Scientist: Which surface of the target does the binder cover?

Colleague: The target is a cupin type-2 domain-containing protein from Simkania. The starting nanobody lies across a strand and loop near its N-terminus, reaching a neighbouring patch and a loop near the C-terminus. The structures and binding outcomes are all computed predictions, with no measurements behind them.

Scientist: Here are the sequences, each numbered consecutively rather than by an antibody scheme.

Target: MEKRFHFQAMEWEPIKNKLSIRQVDGKNITILNAQFEKGCLVERHQHANEQVSYVLKGCLKGTVGENEYLLKEGDAILIPPNIPHDWKALEDTITLEVFSPTREKPQFND

Starting nanobody: QVQLQESGGGLVQPGGSLRLSCAASGTLIEDNLMGWYRQAPGKERELVASITSTGRTKYAESVEGRFTISRDNVKNTLYLQMNSLKPEDTAMYYCRDHFWNSWGQGTQVTVSS

The predicted pose of the binder on its target:
């Protein structure tokens, strides 16, 4: 069954130092807003999920694979499965993040 | 890779106490939203307690006042102190790193006379 939600009505959940999210999980997709305080670091990591990060406001700097990127408002990046990446918020930043498959279930064999 | 290992479960009588531990590697638990969950037979896994990077805590209504979540950042270990245990608290207890979406394998808590 379809499910309507309003991100703007959802509370921010502080998930990591200087980083909060508001998240919805479907069967195959996770979609979330991420709110980064300036200086937030997301350490280099990888996961089996394919990910799209779309900057709604602010600025992120980091690497995907071997390449460095600066993402500003309106920029998006597709991160293929198992590609290492990291980010630093150069200013207060809000993104839309999409993951497939969903982040709901734990992954023990990756 | 993030790994979480729970310990400290066991059999305890009603009114007793247990302290669960979750040893973490591959992540600094002080940076991430950490949580304890439980799953009783035939039920869905439910959040019991959580702690943010700044130390703010939340508890399920059913355990508030009886359970305390805490962490030792030097040992990189998350704790759940469980007091005044009830038969309803019987479950497999799991540690979770919410940012990395990583789970431990669980430790069994059984409260029975």
């Amino acid at each position: 069954m379809e499910k309507r939600f309003h991100f703007q009505a959802m509370e921010w959940e502080p998930i990591k130092n200087k980083l909060s999210i508001r998240q919805v999980d479907g069967k195959n997709i996770t979609i979330l807003n991420a709110q980064f305080e300036k200086g937030c670091l997301v350490e280099r990591h990888q996961h089996a999920n394919e990910q799209v990060s779309y900057v709604l406001k602010g600025c992120l700097k980091g690497t995907v694979g071997e390449n460095e990127y600066l993402l500003k408002e309106g920029d998006a990046i597709l991160i293929p499965p198992n590609i290492p990446h990291d980010w630093k918020a150069l200013e207060d930043t809000i993104t839309l993040e999409v993951f497939s498959p969903t982040r709901e279930k734990p992954q023990f064999n990756d | 890779q993030v790994q979480l290992q729970e310990s400290g479960g066991g059999l305890v009588q009603p009114g007793g106490s247990l302290r669960l531990s979750c040893a973490a590697s591959g992540t600094l638990i002080e940076d991430n939203l950490m949580g304890w969950y439980r799953q009783a037979p035939g039920k869905e896994r439910e959040l019991v307690a959580s702690i943010t990077s700044t130390g703010r805590t939340k508890y399920a209504e059913s355990v508030e006042g009886r359970f305390t979540i805490s962490r030792d950042n030097v040992k990189n270990t998350l704790y759940l102190q469980m007091n005044s245990l009830k038969p309803e608290d019987t479950a497999m207890y799991y540690c979770r790193d919410h940012f990395w979406n990583s789970w431990g394998q669980g430790t069994q808590v059984t409260v029975s006379s």

Take L33F. In the binder's CDR1, L33 rests against target E13 and I15 and makes a backbone hydrogen bond with I15. Would this mutant bind better or worse than the starting design?

Colleague: Worse, by prediction, and it has no reliable placement on the target. The ring is probably too bulky for a spot where the two backbones come so close.

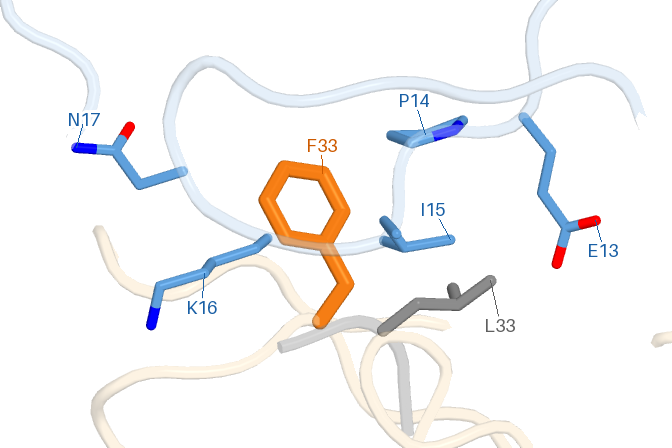
L33F beside target E13, I15 and N17, with the old side chain gray, the new one orange and target residues blue. In every panel, a dashed line is a polar contact in that particular model; the text counts only contacts that most of the models share.

Scientist: F99, in CDR3, nestles among target I15, K16, L19 and V42, and its backbone hydrogen-bonds to R103. Verdict on F99S?

Colleague: Predicted to be detrimental. No convincing binding arrangement emerges. Serine can still offer a backbone bond, but presumably cannot fill that largely hydrophobic patch.

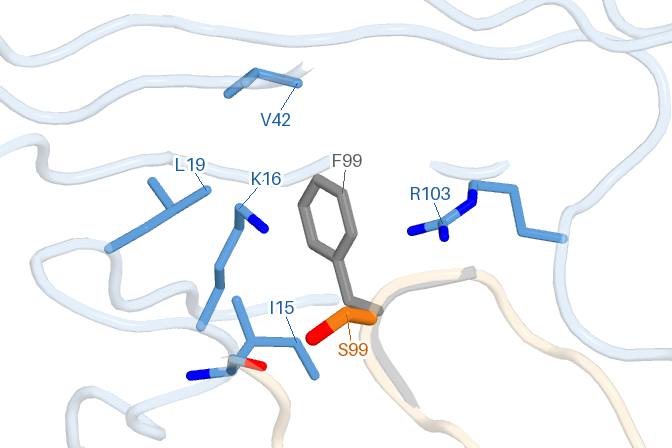
F99S laid onto the earlier design's pose, with target I15, K16, L19, V42 and R103.

Scientist: R56, in CDR2, has no consistent contact with the target. Compare R56I with the running best: which binds more tightly?

Colleague: Neither; they look equivalent in the predictions. Isoleucine finds no lasting partner either, so the extra hydrophobic surface seems to go unused.

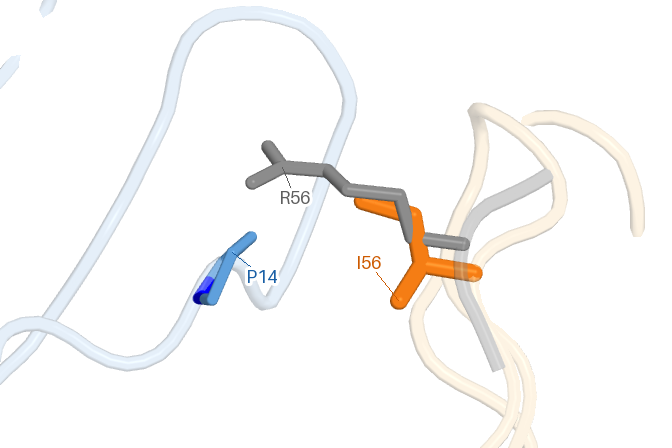
R56I near target P14.

Scientist: D31, in CDR1, makes a backbone hydrogen bond with target N17, and its negative charge sits near target E43. If I drop D31V from the panel, am I missing a better binder?

Colleague: No, drop it; predicted binding declines, and its position on the target becomes uncertain. Valine removes the like charge, but its branched, nonpolar side chain may suit neither the loop's shape nor these polar surroundings.

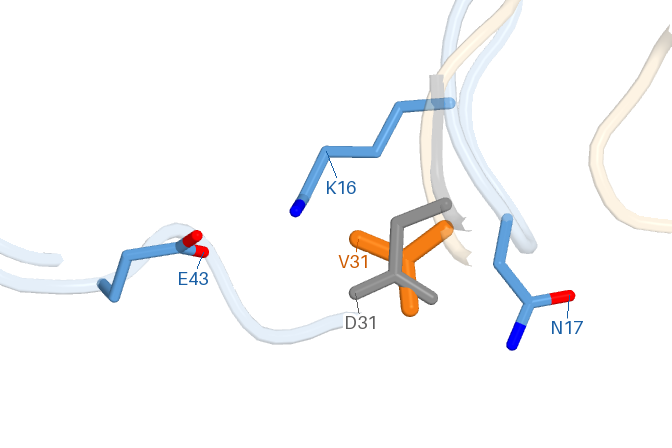
D31V near target K16, N17 and E43.

Scientist: Does D31N, replacing that same aspartate beside target N17 and E43, lose affinity?

Colleague: No, predicted affinity is preserved. The backbone bond to N17 stays and the like-charge pairing disappears. Taken with valine, this suggests that an aspartate-like shape or polarity matters more here than charge. We keep the starting design.

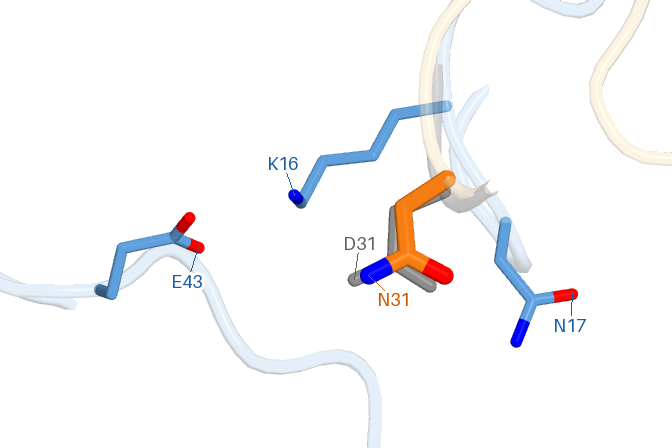
D31N near target K16, N17 and E43.

Scientist: Back to L33, against target E13 and I15. Would L33A bind better or worse than the running best?

Colleague: Better, the predictions say, so it becomes the running best. Alanine gives up E13 but keeps both the contact and the backbone bond with I15. The binder repositions: its framework L47 meets target Q107 and F108, and its S53 forms a backbone bond with target P14. Hydrogen bonds from binder N32 to K16 and binder N101 to R103 are lost. The smaller side chain probably lets the nanobody settle against the target's C-terminal loop.

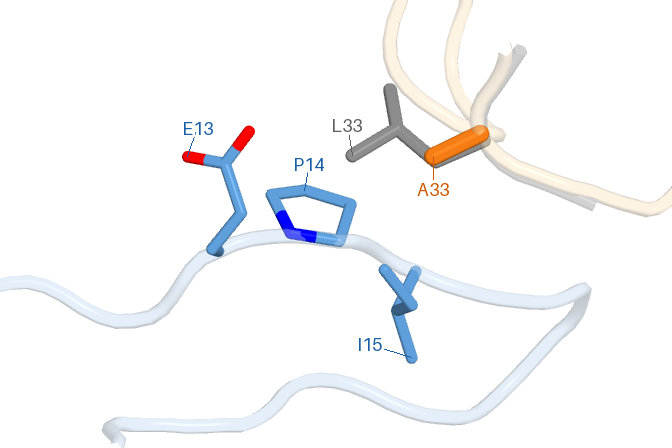
L33A beside target E13, P14 and I15.

Scientist: Y59, in CDR2, only grazes target F108 and D110. Verdict on Y59L?

Colleague: Neutral, as modelled. Leucine brushes the same residues just as lightly, so the ring appears to add little. We keep tyrosine.

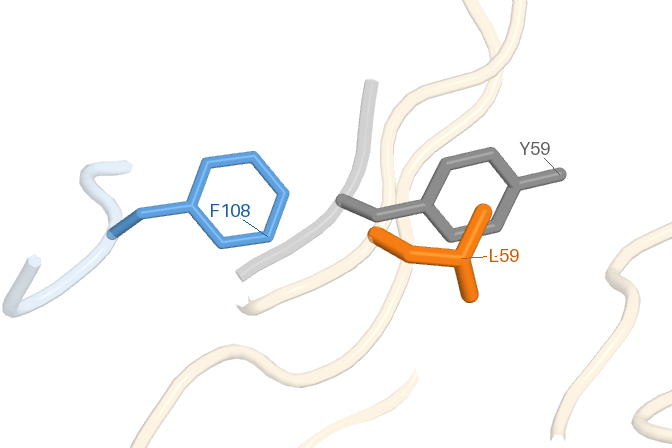
Y59L near target F108.

Scientist: W100, in CDR3, now lies against target E43 and H45. Which binds more tightly, W100R or the running best?

Colleague: The running best, by a wide predicted margin. The mutant has no dependable docking position. Arginine might seem a natural partner for E43, but the broad, flat face of tryptophan likely matters more than a possible charge pair.

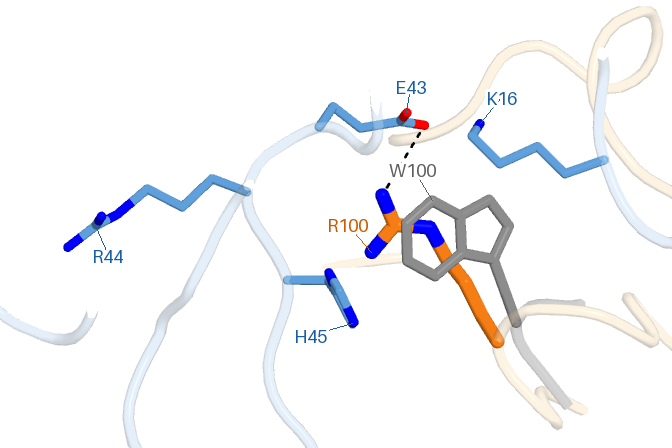
W100R near target K16, E43, R44 and H45.

Scientist: R96, at the base of CDR3, hydrogen-bonds to the backbone of target E104. Would dropping R96L mean missing a better binder?

Colleague: Yes, keep it; it is predicted to bind better and joins L33A in the running best. Leucine leans on target K105. Binder Y37 gains target P106, and binder H98 moves from P106 to K105. Binder S53 switches a hydrogen bond from the backbone of target K16 to that of I15, while binder E61 loses its bond to target D110. Leucine plausibly suits the carbon chain of K105 and avoids putting another positive charge beside it.

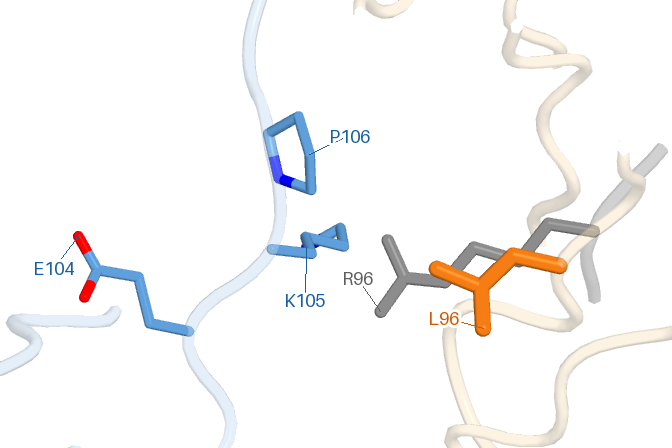
R96L beside target E104, K105 and P106.

Scientist: L28, in CDR1, makes no persistent contact with the target. Does L28S lose affinity?

Colleague: No, it gains predicted affinity, making L28S/L33A/R96L the running best. Serine stays clear of the target too, so the contacts don't explain this. An effect on the shape of CDR1 is possible, but only a guess.

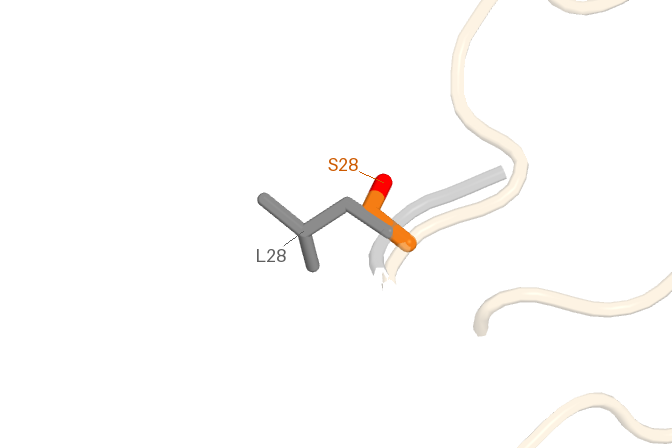
L28S, with no target residue close enough to be drawn.

Scientist: Binder L96 now sits against target K105. Would L96R bind better or worse than the running best?

Colleague: Far worse, by prediction. Arginine recovers its bond to the E104 backbone, but binder Y37, S50 and H98 lose target P106, F108 and K105, respectively. That hydrogen bond seems a poor trade for a close fit along the loop.

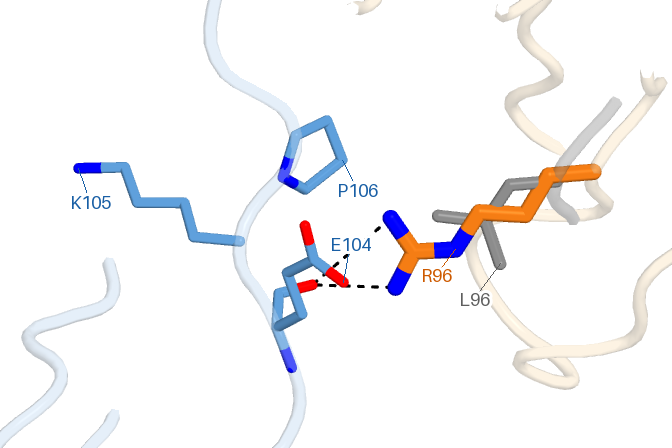
L96R beside target E104, K105 and P106.

Scientist: T52, in CDR2, touches target P14. Verdict on T52V?

Colleague: Predicted to be strongly detrimental. Valine still touches P14, but the nanobody shifts. Its D31 bonds with target N17 and sits near the like charge of E43, while its Y37 and L47 let go of target P106, Q107 and F108. Valine and threonine are nearly the same shape, so the hydroxyl may help organize CDR2, though it shows no hydrogen bond to the target.

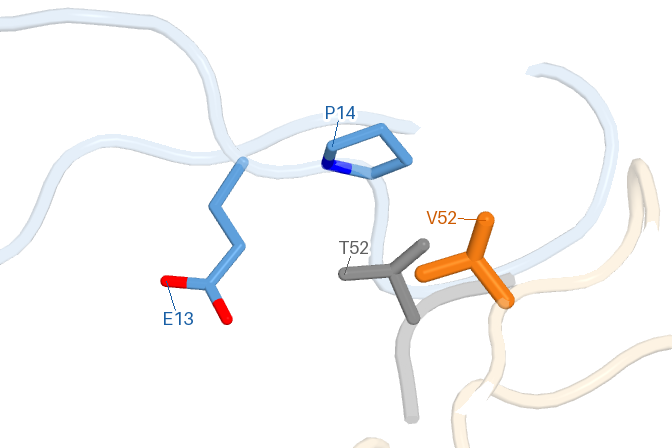
T52V beside target E13 and P14.

Scientist: S50, also in CDR2, lies against target F108. Between S50R and the running best, which binds more tightly?

Colleague: The running best is expected to, by a long way. The mutant cannot be placed with confidence. A long, charged side chain probably crowds the space that F108 occupies.

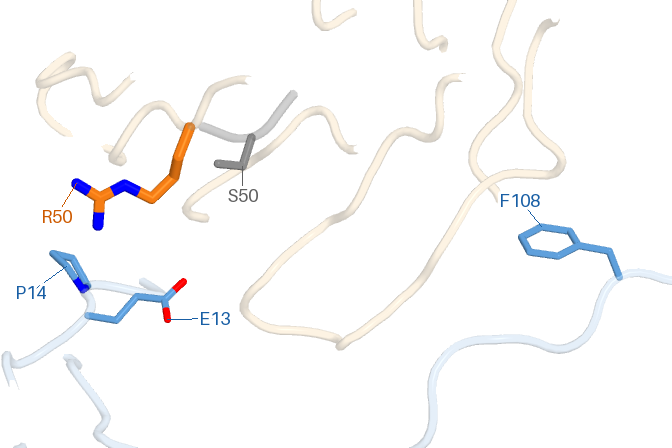
S50R near target E13, P14 and F108.

Scientist: K58 is another CDR2 residue touching target F108. I'm tempted to drop K58I. Would I miss a better binder?

Colleague: No, drop it; predicted binding falls steeply, with no trustworthy model of the complex. Lysine's flexible carbon chain can lie along an aromatic ring, which the shorter, branched isoleucine may be unable to do despite being more hydrophobic.

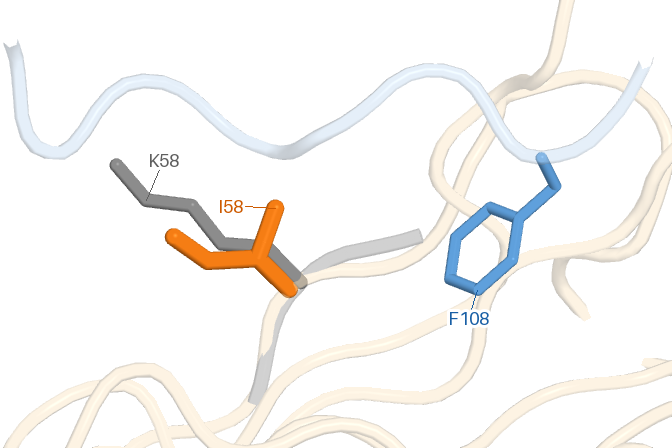
K58I beside target F108.

Scientist: S53, in CDR2, contacts target P14, I15 and K16, with hydrogen bonds to the backbones of P14 and I15. Does S53G lose affinity?

Colleague: Yes, a large loss is predicted. Glycine only skims target N17, and the binder moves so that its D31 engages N17 while Y37 and L47 leave the C-terminal loop. Losing the hydroxyl and loosening the backbone probably undo an anchor that sets the whole orientation.

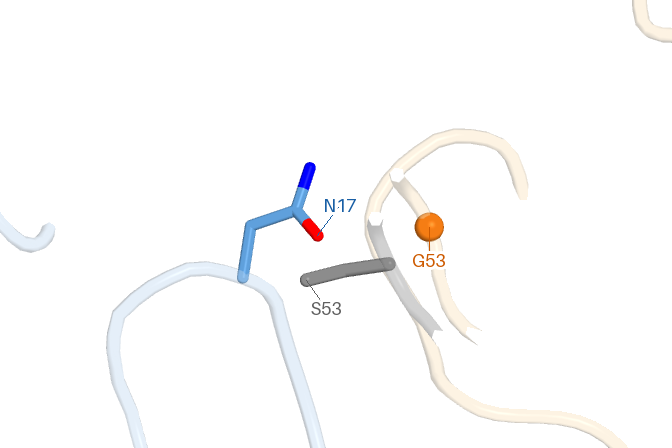
S53G near target N17, with the old binder laid onto the new pose.

Scientist: H98, in CDR3, touches both target I15 and K105. Would H98V bind better or worse than the running best?

Colleague: Much worse, the predictions indicate, and no clear binding mode appears. Valine may be too short to bridge the N-terminal strand and the C-terminal loop.

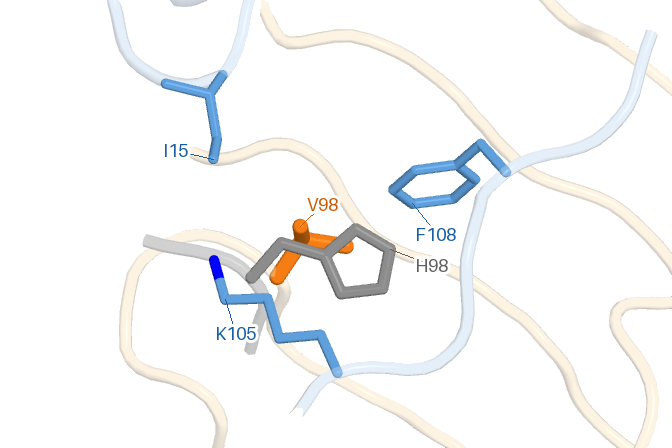
H98V near target I15, K105 and F108.

Scientist: And the verdict on H98F, at that same spot between target I15 and K105?

Colleague: Strongly detrimental, as computed. Phenylalanine touches target I15, E104, K105 and P106 and makes a backbone bond to R103, while binder L96 and W103 pick up E104. Yet binder Y37, L47 and L96 lose target P106, Q107 and K105, respectively. The larger ring seems to gain its contacts at the expense of the surrounding fit.

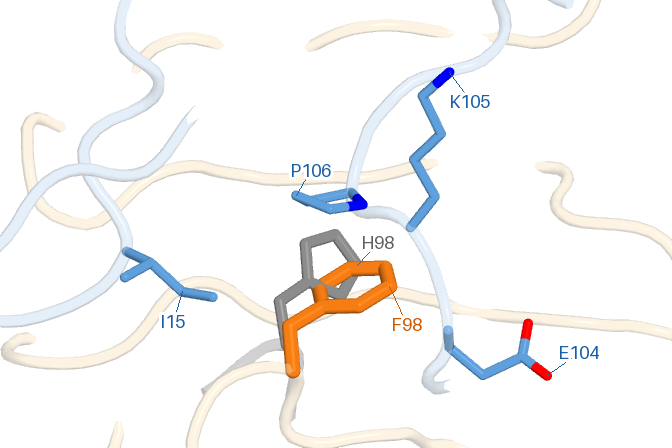
H98F among target I15, E104, K105 and P106.

Scientist: Binder A33 touches target I15 and shares a backbone bond with it. Which binds more tightly, A33L or the running best?

Colleague: The running best, with a large predicted advantage. Leucine regains target E13, and the binder shifts, restoring the starting bonds from its D31 and N32 to target N17 and K16. But binder L47 loses Q107, S50 loses F108, and S53 loses its backbone bond with P14. Together with the phenylalanine mutant, this suggests that bulk here obstructs the favored orientation.

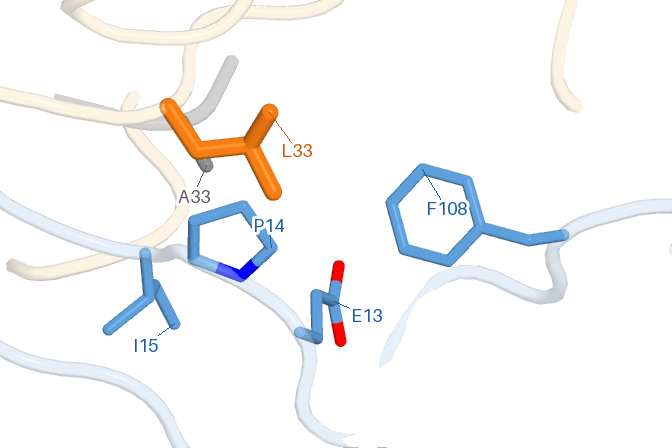
A33L near target E13, P14, I15 and F108.

Scientist: Consider H98Y, again replacing the histidine that spans target I15 and K105. Would dropping it mean missing a better binder?

Colleague: No, drop it; predicted binding declines sharply. Tyrosine touches target I15 and P106 and bonds through its backbone to R103. Meanwhile binder Y37 loses P106, and binder L47 and A60 lose F108. With valine and both larger rings faring badly, histidine's compact, polar ring appears to fit this gap particularly well.

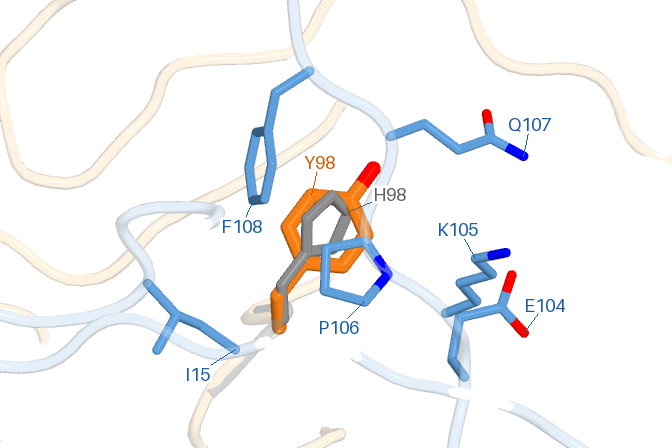
H98Y near target I15, K105, P106 and F108.

Scientist: Which design comes out best overall?

Colleague: L28S/L33A/R96L. It is predicted to bind far better than the starting nanobody, although confidence in its modelled interface is only moderate.

Final sequence: QVQLQESGGGLVQPGGSLRLSCAASGTSIEDNAMGWYRQAPGKERELVASITSTGRTKYAESVEGRFTISRDNVKNTLYLQMNSLKPEDTAMYYCLDHFWNSWGQGTQVTVSS

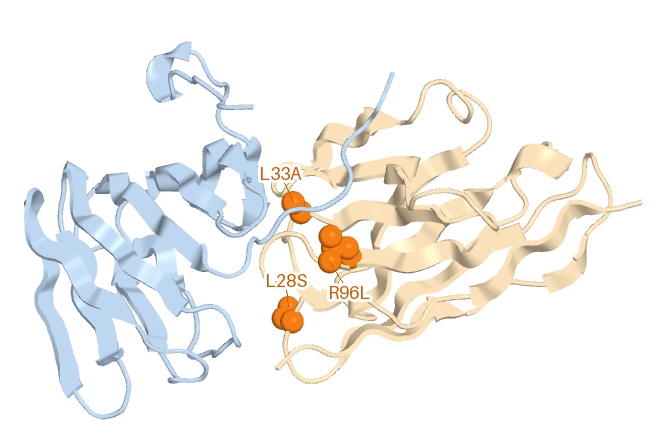
The whole final complex, with the target pale blue, the binder pale orange and the side chains that differ from the start as orange spheres.

Scientist: So what does this target want from a binder?

Colleague: The predictions favor holding its N-terminal strand and C-terminal loop together. Along target P14 to K16, that means a small alanine at binder position 33, threonine at 52 and a hydrogen-bonding serine at 53. In CDR3, they favor F99 in the hydrophobic patch around target I15, L19 and V42, W100 against E43 and H45, H98 bridging I15 and K105, and nonpolar L96 beside K105.

Target F108 appears to suit a small serine at binder 50 and a long, flexible lysine at 58. Framework Y37 and L47 also cover target P106 to F108, though neither is changed here. Serine is favored at binder 28 for unclear reasons, and 56 and 59 tolerate the changes tried.

The predictions argue against bulk at binder 33, arginine at 50, 96 or 100, valine at 31 or 52, and trimming the side chains at 53 or 99. They also warn against larger rings at 98, whose new contacts come with a poorer fit along the target's C-terminal loop.